# Substitutions in a minibinder against a Dysgonomonas Fe-S metabolism protein

The target was the Fe-S metabolism associated domain-containing protein from Dysgonomonas.

Target sequence: MTLQEKQTEFIELFNSLESWTDRFQFLIDIGSGLDGLPEVMKCTLTQITSCNSRTFFYPSVFDGIVHIRGWSNSAIMSGLIAMLQMIFNGCQVDEIWEAKILNTIDFHLRTDLINNLTEQRKSGLLEMINRVIRL

Starting minibinder: SKEAEKKFKKAGQQYLKEIKANAGVDFEEIKRKLKELAKKGGVSKRLFRSVVYFNKNNLYDARFQERKAKQ

The two are predicted to dock like this:
């Protein structure tokens, strides 16, 4: 699936959930399976500094393909990392560069996530997205 | 029911163990089996989708680590 197809699939899935209680529970549930990071990778370079939780985020590229790892002590932030895995994992990095130029990465707006997170969680999400689009 | 949801979560955790033991598993088969279990138990769409994506993300991680180890 292309990046834009994965983004559309996530938006449709998330918006089909009837309430914000269900949507946050969905995020918590997918975040509970987050395998995390080796302890050595929980460091200043991977830390998300704009949120209050201990959150580490490591997007990378191998053979032109995006891979996201992360860990957080916050259930919601863990869910947001897992959501980014759903959207970006397995994409060709060229797709991300094109989407950055065209400004077509907008799932956080089209789901209204940006308006339903605390300010520090919103800032953490935006920092993580920015790290993905700078790959 | 809550019993059906407990059984479904347990099945999802069992597939996670299979994924961690063998990154070569057929995910479309796992997804199909989870879908059948969810229909039989009347499991919510939210729970079904969360367990599917939970396992998908972990399979991707397992396969990625296996590829890196071969390099």
């Amino acid at each position: 699936m292309t990046l834009q197809e994965k983004q559309t699939e996530f938006i449709e899935l998330f918006n089909s959930l009837e309430s914000w209680t269900d949507r946050f529970q969905f995020l918590i549930d997918i975040g509970s399976g987050l395998d995390g990071l080796p302890e050595v990778m929980k460091c200043t370079l991977t830390q998300i500094t704009s949120c209050n939780s201990r959150t580490f985020f490591y997007p990378s590229v191998f053979d032109g393909i995006v891979h996201i790892r992360g860990w957080s002590n916050s259930a919601i932030m863990s869910g947001l990392i897992a959501m980014l895995q759903m959207i970006f994992n397995g994409c060709q990095v060229d797709e991300i560069w094109e989407a950055k130029i065209l400004n077509t990465i907008d799932f956080h707006l089209r789901t209204d996530l940006i308006n339903n997170l605390t300010e520090q969680r919103k800032s953490g999400l935006l920092e993580m997205i920015n790290r993905v689009i700078r790959l | 029911s809550k019993e059906a949801e407990k059984k479904f979560k347990k099945a999802g955790q069992q597939y996670l163990k299979e994924i961690k033991a063998n990154a070569g598993v057929d995910f479309e088969e796992i997804k199909r089996k989870l879908k059948e279990l969810a229909k039989k138990g009347g499991v919510s769409k939210r729970l079904f989708r969360s367990v599917v994506y939970f396992n998908k993300n972990n399979l991707y991680d397992a396969r990625f680590q296996e590829r890196k180890a071969k390099q």

Every structure and binding outcome here was predicted by computation, and none was measured.

## Helix 3 against the target's helices

The first variant carried R49L, in binder helix 3, and was predicted to bind far better than the start. The arginine had rested against target L13 and hydrogen bonded to target S16. Leucine kept the L13 contact and also reached target F26, so a nonpolar side chain probably suited this greasy patch better than a charged one. Nearby, binder K45 engaged target L17 and the S16 backbone, while binder S50 gained a hydrogen bond to target D29. This variant became the incumbent, the best design so far and the base for further substitutions.

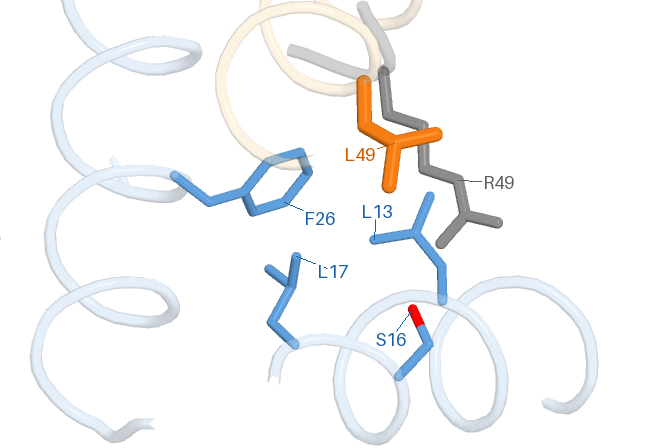
R49L, with the old side chain in gray, the new one in orange, and target L13, S16, L17 and F26 in blue. These views use one predicted model apiece and draw its polar contacts as dashes; the text goes by what most predictions agree on, which may be fewer bonds.

The predicted effect of N57Q, two turns along the helix, was strongly detrimental. Asparagine had hydrogen bonded to the backbone of target A82, whereas glutamine simply lay against target Q85. Binder S50 and D61 also lost their hydrogen bonds to target D29 and H67, respectively. A backbone partner has little freedom to move, so the extra methylene may have carried the amide out of position. N57 stayed.

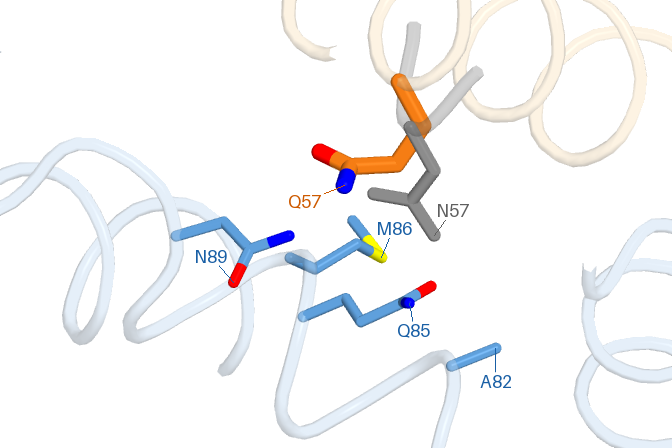
N57Q beside target A82, Q85, M86 and N89.

For K45Y/R46Q/Y60M, all in helix 3, the computed call was much weaker binding than the incumbent's. Binder K45 had contacted target S16 and L17, and binder R46 had lain along target D22, Q25 and F26 with a salt bridge to D29. Binder Y60 had touched target H67, N89 and G90 and hydrogen bonded to the V66 and G90 backbone. The variant could not be placed reliably on the target, leaving no new contacts to interpret and no single substitution to blame. All three were dropped.

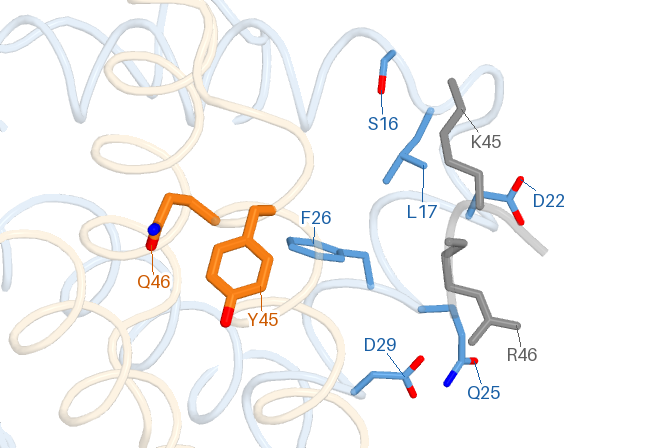
R46Q and K45Y, with the variant laid onto the earlier design's pose near target S16, L17, F26 and D29.

With Y53V, the binder was expected to bind better. Tyrosine had hydrogen bonded to target E9 and leaned on E9, L13 and M86. Valine gave up the polar contact and settled among target F26, I30 and M86, which suggests that a compact hydrophobic group fitted this cluster more neatly. Binder K45, L49 and N57 picked up packing contacts, although binder S50 lost its bond to target D29 and binder Y60 let go of target V66 and H67. Y53V was carried forward.

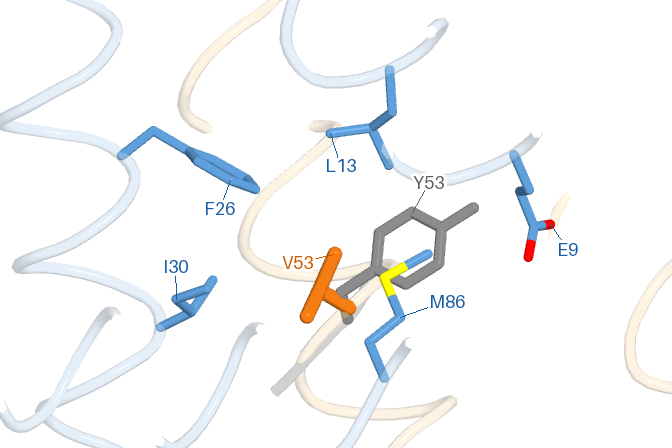
Y53V among target E9, L13, F26, I30 and M86.

Next door, the modelled effect of F54I was roughly neutral. Phenylalanine had covered target G33, and isoleucine touched both G33 and I30. Binder K20, S50 and N58 gained polar contacts, while binder K45, L49 and N57 lost some packing. Those shifts may have offset one another, and an aromatic ring seemed unnecessary here. The incumbent kept F54.

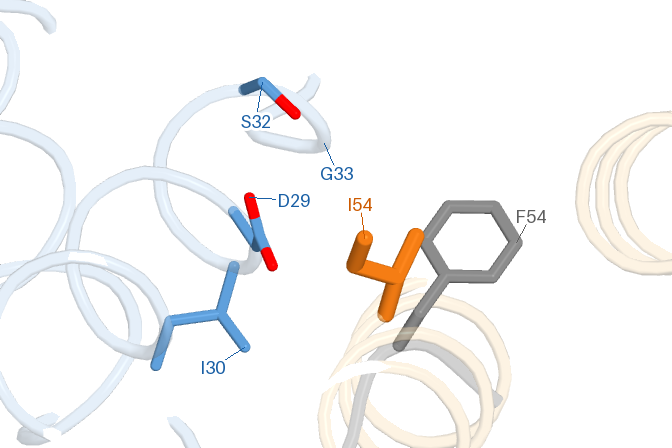
F54I next to target D29, I30, S32 and G33.

## Helix 2 and the length of helix 3

G41L, in binder helix 2, drew a prediction of greatly weakened binding. Neither glycine nor leucine made a lasting contact with the target, yet binder K45 lost its packing against target S16, and binder N57 its packing against target Q85 and M86. The cause was probably indirect. Glycine allows backbone angles and tight spaces that leucine does not, so the substitution may have disturbed how helix 3 was held. It was discarded.

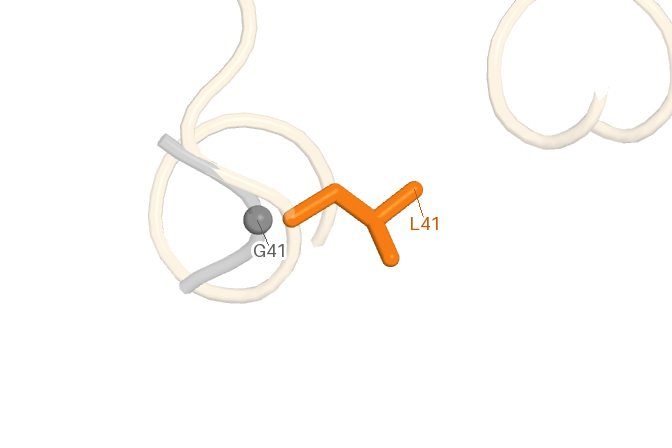
G41L in the binder, with no target residue close enough to be drawn.

When R46S/D61E/Q71R was introduced, the binder was predicted to bind far worse. Serine at 46 hydrogen bonded to the backbone of target D22 and F26 but lacked arginine's broad packing and its salt bridge to target D29. Glutamate at 61 kept the hydrogen bond to target H67 without the packing, and arginine at the binder's C terminus lost glutamine's contact with target F62. Reduced surface coverage was a plausible cause, though the three effects could not be separated. None was kept.

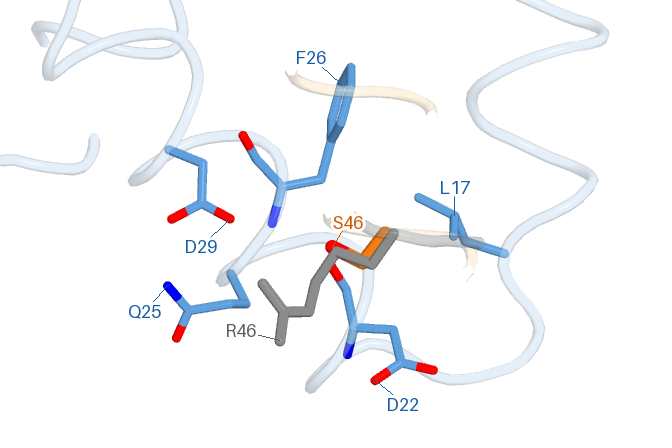
R46S facing target L17, D22, Q25, F26 and D29.

The effect of N58A on computed binding was about neutral. This helix 3 position had no persistent target partner as either asparagine or alanine, so there was apparently little to lose. Binder F54 gained contacts with target D29 and I30, while binder D61 came close to target D35, a potentially repulsive pairing of negative charges. The incumbent stood.

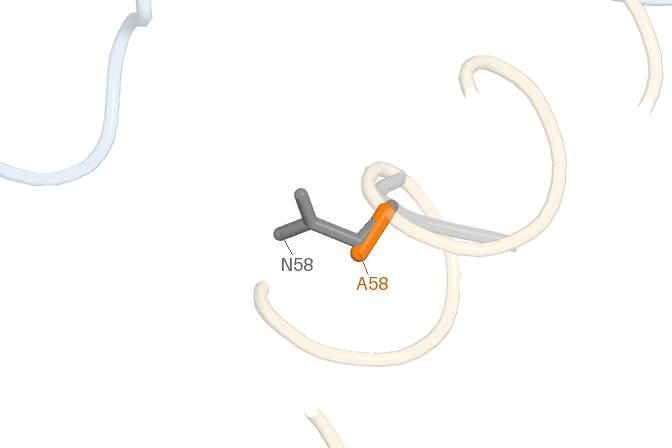
N58A in the binder, with no target residue within drawing distance.

For K56H, also in helix 3, the prediction was sharply weakened binding. Lysine had formed a salt bridge with target E9. Histidine instead sat against target M86 and hydrogen bonded to its backbone, and binder Y60 added a contact with target G90. Being shorter and mostly uncharged at neutral pH, histidine is a poor stand-in for lysine, and the new contacts apparently did not repay the lost charge pair. K56 was retained.

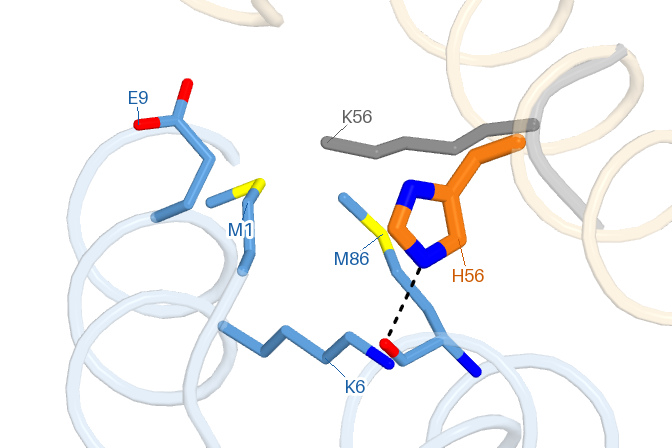
K56H near target M1, K6, E9 and M86.

## Helix 1, its adjoining loop and the middle of the interface

With A23G, in the loop after helix 1, the binder was expected to bind far worse. Neither residue held a stable contact with the target, and the only new feature was binder D61 approaching target D35. That had also happened with the neutral N58A, so the contacts did not explain the result. Glycine may have made the loop too flexible. A23 stayed.

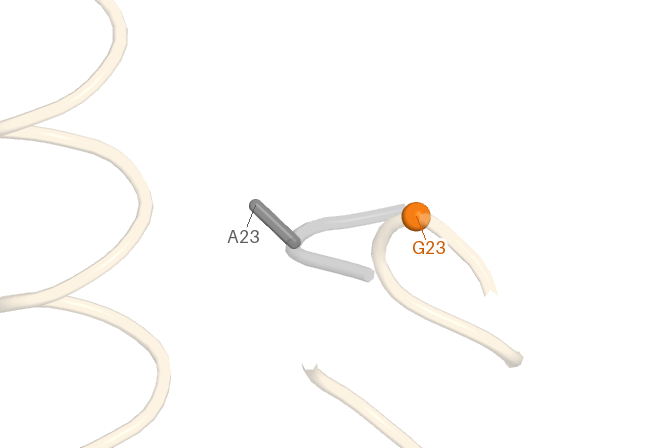
A23G, with the old binder laid onto the new pose and no target residue close enough to be drawn.

The predicted effect of L16K/F54I/N58A was favorable. In helix 1, leucine 16 had made no regular target contact, but lysine formed a salt bridge with target D35 and a hydrogen bond to the target G33 backbone. Binder K20 also paired with that aspartate. Isoleucine 54 again added target I30 to its G33 contact, and position 58 remained unengaged. Since F54I and N58A had each been neutral alone, the lysine was the likeliest contributor, but it was never tested separately and may have needed the others. All three entered the incumbent.

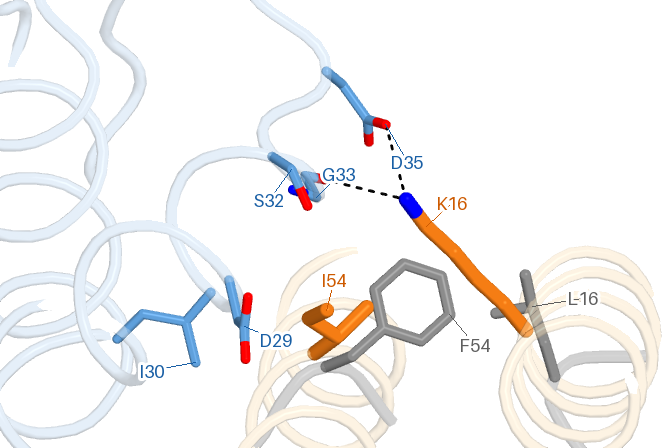
F54I and L16K around target I30, G33 and D35.

L47E/V53F/R67S, in helix 3, was computed to weaken binding greatly against this new incumbent. Leucine 47 had only grazed target D29, and glutamate found no consistent partner. Phenylalanine 53 kept target F26 and M86 but exchanged I30 for L13, a contact the earlier tyrosine had also made. Serine 67 merely brushed target F62, giving up arginine's packing on target D63 and I65 and its salt bridge to D63. Extra bulk, an acid near target D29 or the missing charge pair could each have mattered. The set was rejected.

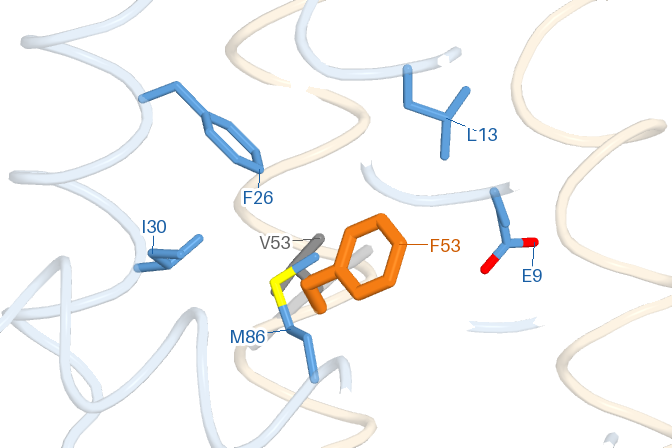
V53F among target E9, L13, F26, I30 and M86.

With S50A, the binder was predicted to bind about equally well. Serine and alanine both nestled against target F26 and D29, and binder K45 gained further contact with target S16. The incumbent's serine had no hydrogen bond to the target, which probably explains why its hydroxyl was dispensable. S50 remained in place.

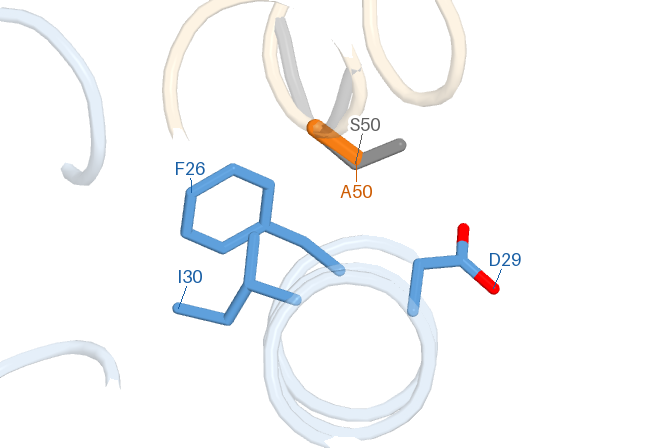
S50A against target F26, D29 and I30.

The modelled effect of K20Y/N57H/Y60Q was detrimental. Tyrosine 20 replaced the salt bridge to target D35 with a hydrogen bond. Histidine 57 kept hydrogen bonds to target Q85 and the M86 backbone, but only packed against target A82, losing the same backbone bond that N57Q had lost. Glutamine 60 skimmed the surface where tyrosine had lain on target K6 and N89 and hydrogen bonded to K6. Each substitution surrendered something, so the blame could not be assigned, and none was carried forward.

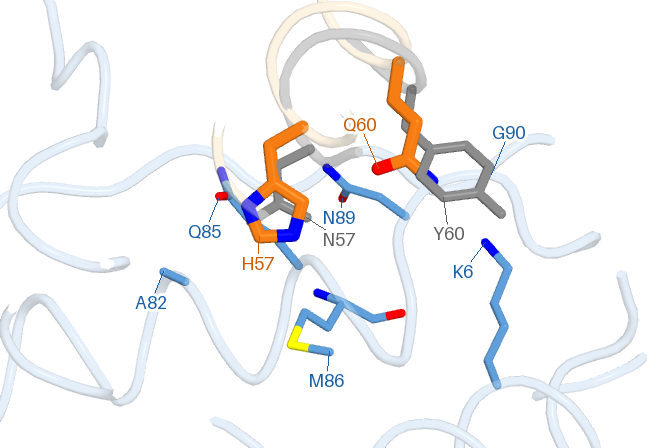
N57H and Y60Q near target K6, A82, Q85, M86 and N89.

## The two ends of helix 3

For K45Y, the computed call was essentially unchanged binding. Lysine had touched target L17 and hydrogen bonded to the S16 backbone. Tyrosine covered both residues and also hydrogen bonded to S16, while binder R46 and L49 gained contact with target L17. Both side chains offer a nonpolar body with a polar tip, which may be all this edge required. The incumbent kept K45.

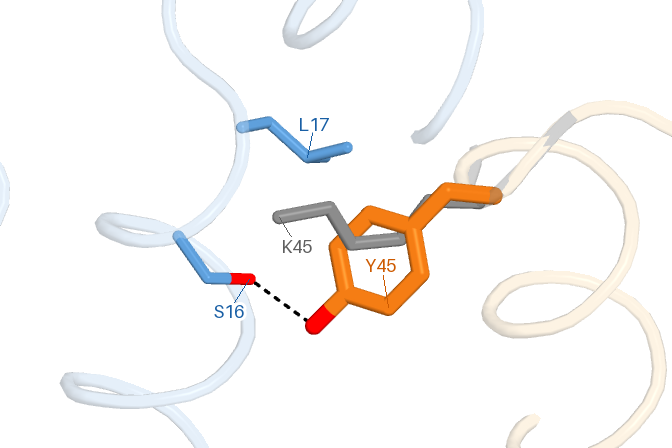
K45Y beside target S16 and L17.

With R46L, the binder was expected to bind about as well as the incumbent. Arginine had stretched across target D22, Q25 and F26 and paired with D29. Leucine lost the salt bridge but covered target L17, Q25 and F26, while binder L49 slipped off F26. Nonpolar packing could apparently stand in for the charge, so the lost bridge alone was unlikely to explain the earlier variants containing R46Q or R46S. R46 stayed.

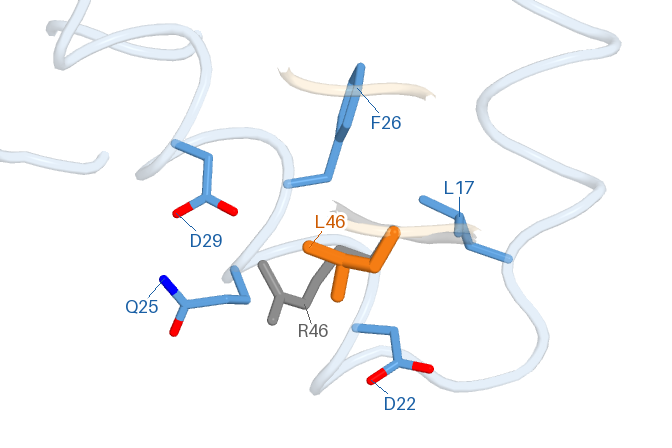
R46L facing target L17, D22, Q25, F26 and D29.

Toward the other end of the helix, the predicted effect of F64Q was close to neutral. Phenylalanine had rested on target F62 and H67, both in strands, and glutamine kept only H67. Binder R67 also lost its packing and salt bridge with target D63, and binder Y60 shifted its packing from target K6 to G90. Tolerating these losses suggested that this end contributed relatively little. The substitution was not adopted.

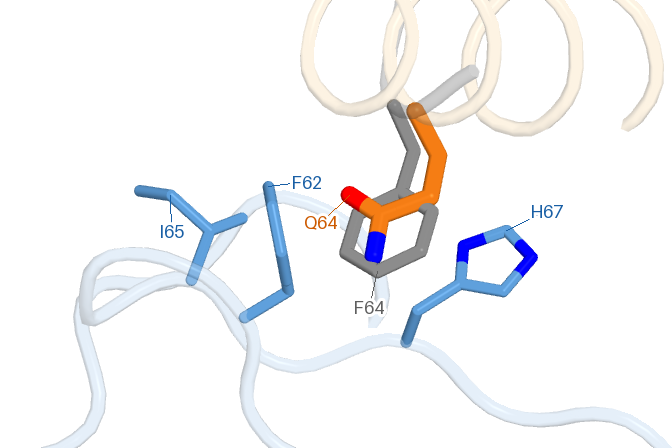
F64Q over target F62, I65 and H67.

K68L left computed binding about unchanged. Lysine and leucine both lay against target F62, presumably because lysine's methylene chain and leucine's branched one offered the ring similar nonpolar surfaces. The incumbent kept K68.

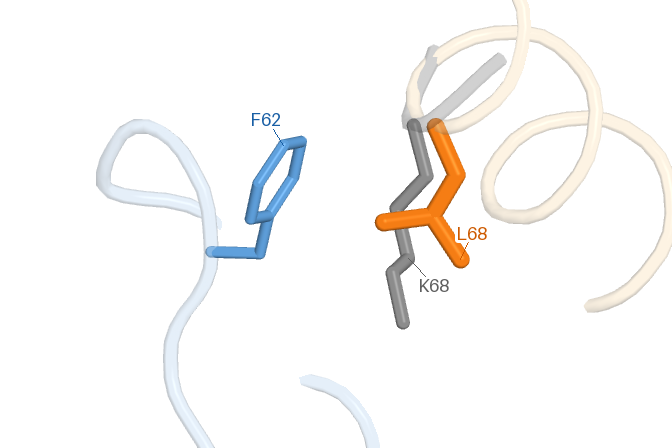
K68L next to target F62.

## What this target wants from a binder

The best design overall carried L16K/R49L/Y53V/F54I/N58A and was predicted to bind far better than the start, with a confidently modelled interface.

Its sequence: SKEAEKKFKKAGQQYKKEIKANAGVDFEEIKRKLKELAKKGGVSKRLFLSVVVINKNALYDARFQERKAKQ

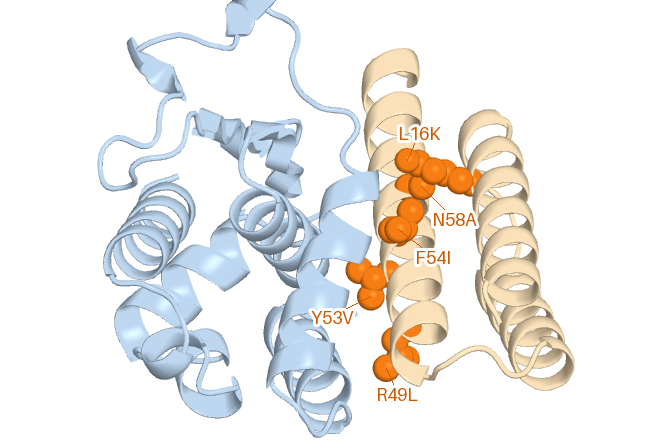
The whole final complex, with the target in pale blue, the binder in pale orange and the side chains that differ from the start as orange spheres.

The predictions favor a helix that presents aliphatic side chains to the target's L13, F26, I30 and M86 patch. Leucine at binder position 49 and valine at 53 have the clearest support, since each helped alone. Around them, binder position 50 accepts serine or alanine, and 54 phenylalanine or isoleucine.

Beside that core, the models favor specific polar partners: lysine at binder 56 for target E9, and asparagine at binder 57 for the target A82 backbone. Lysines at binder 16 and 20 facing target D35, and tyrosine at binder 60, also look useful, though that evidence comes only from combined substitutions. The ends of helix 3 appear more forgiving, with K45Y, R46L, F64Q and K68L each tolerated alone.

The predictions argue against arginine at binder 49, large aromatics at 53, histidine at 56 and a longer amide at 57. They also favor leaving binder A23 and G41 alone, because the substitution tried at each was very costly even though neither position steadily touched the target.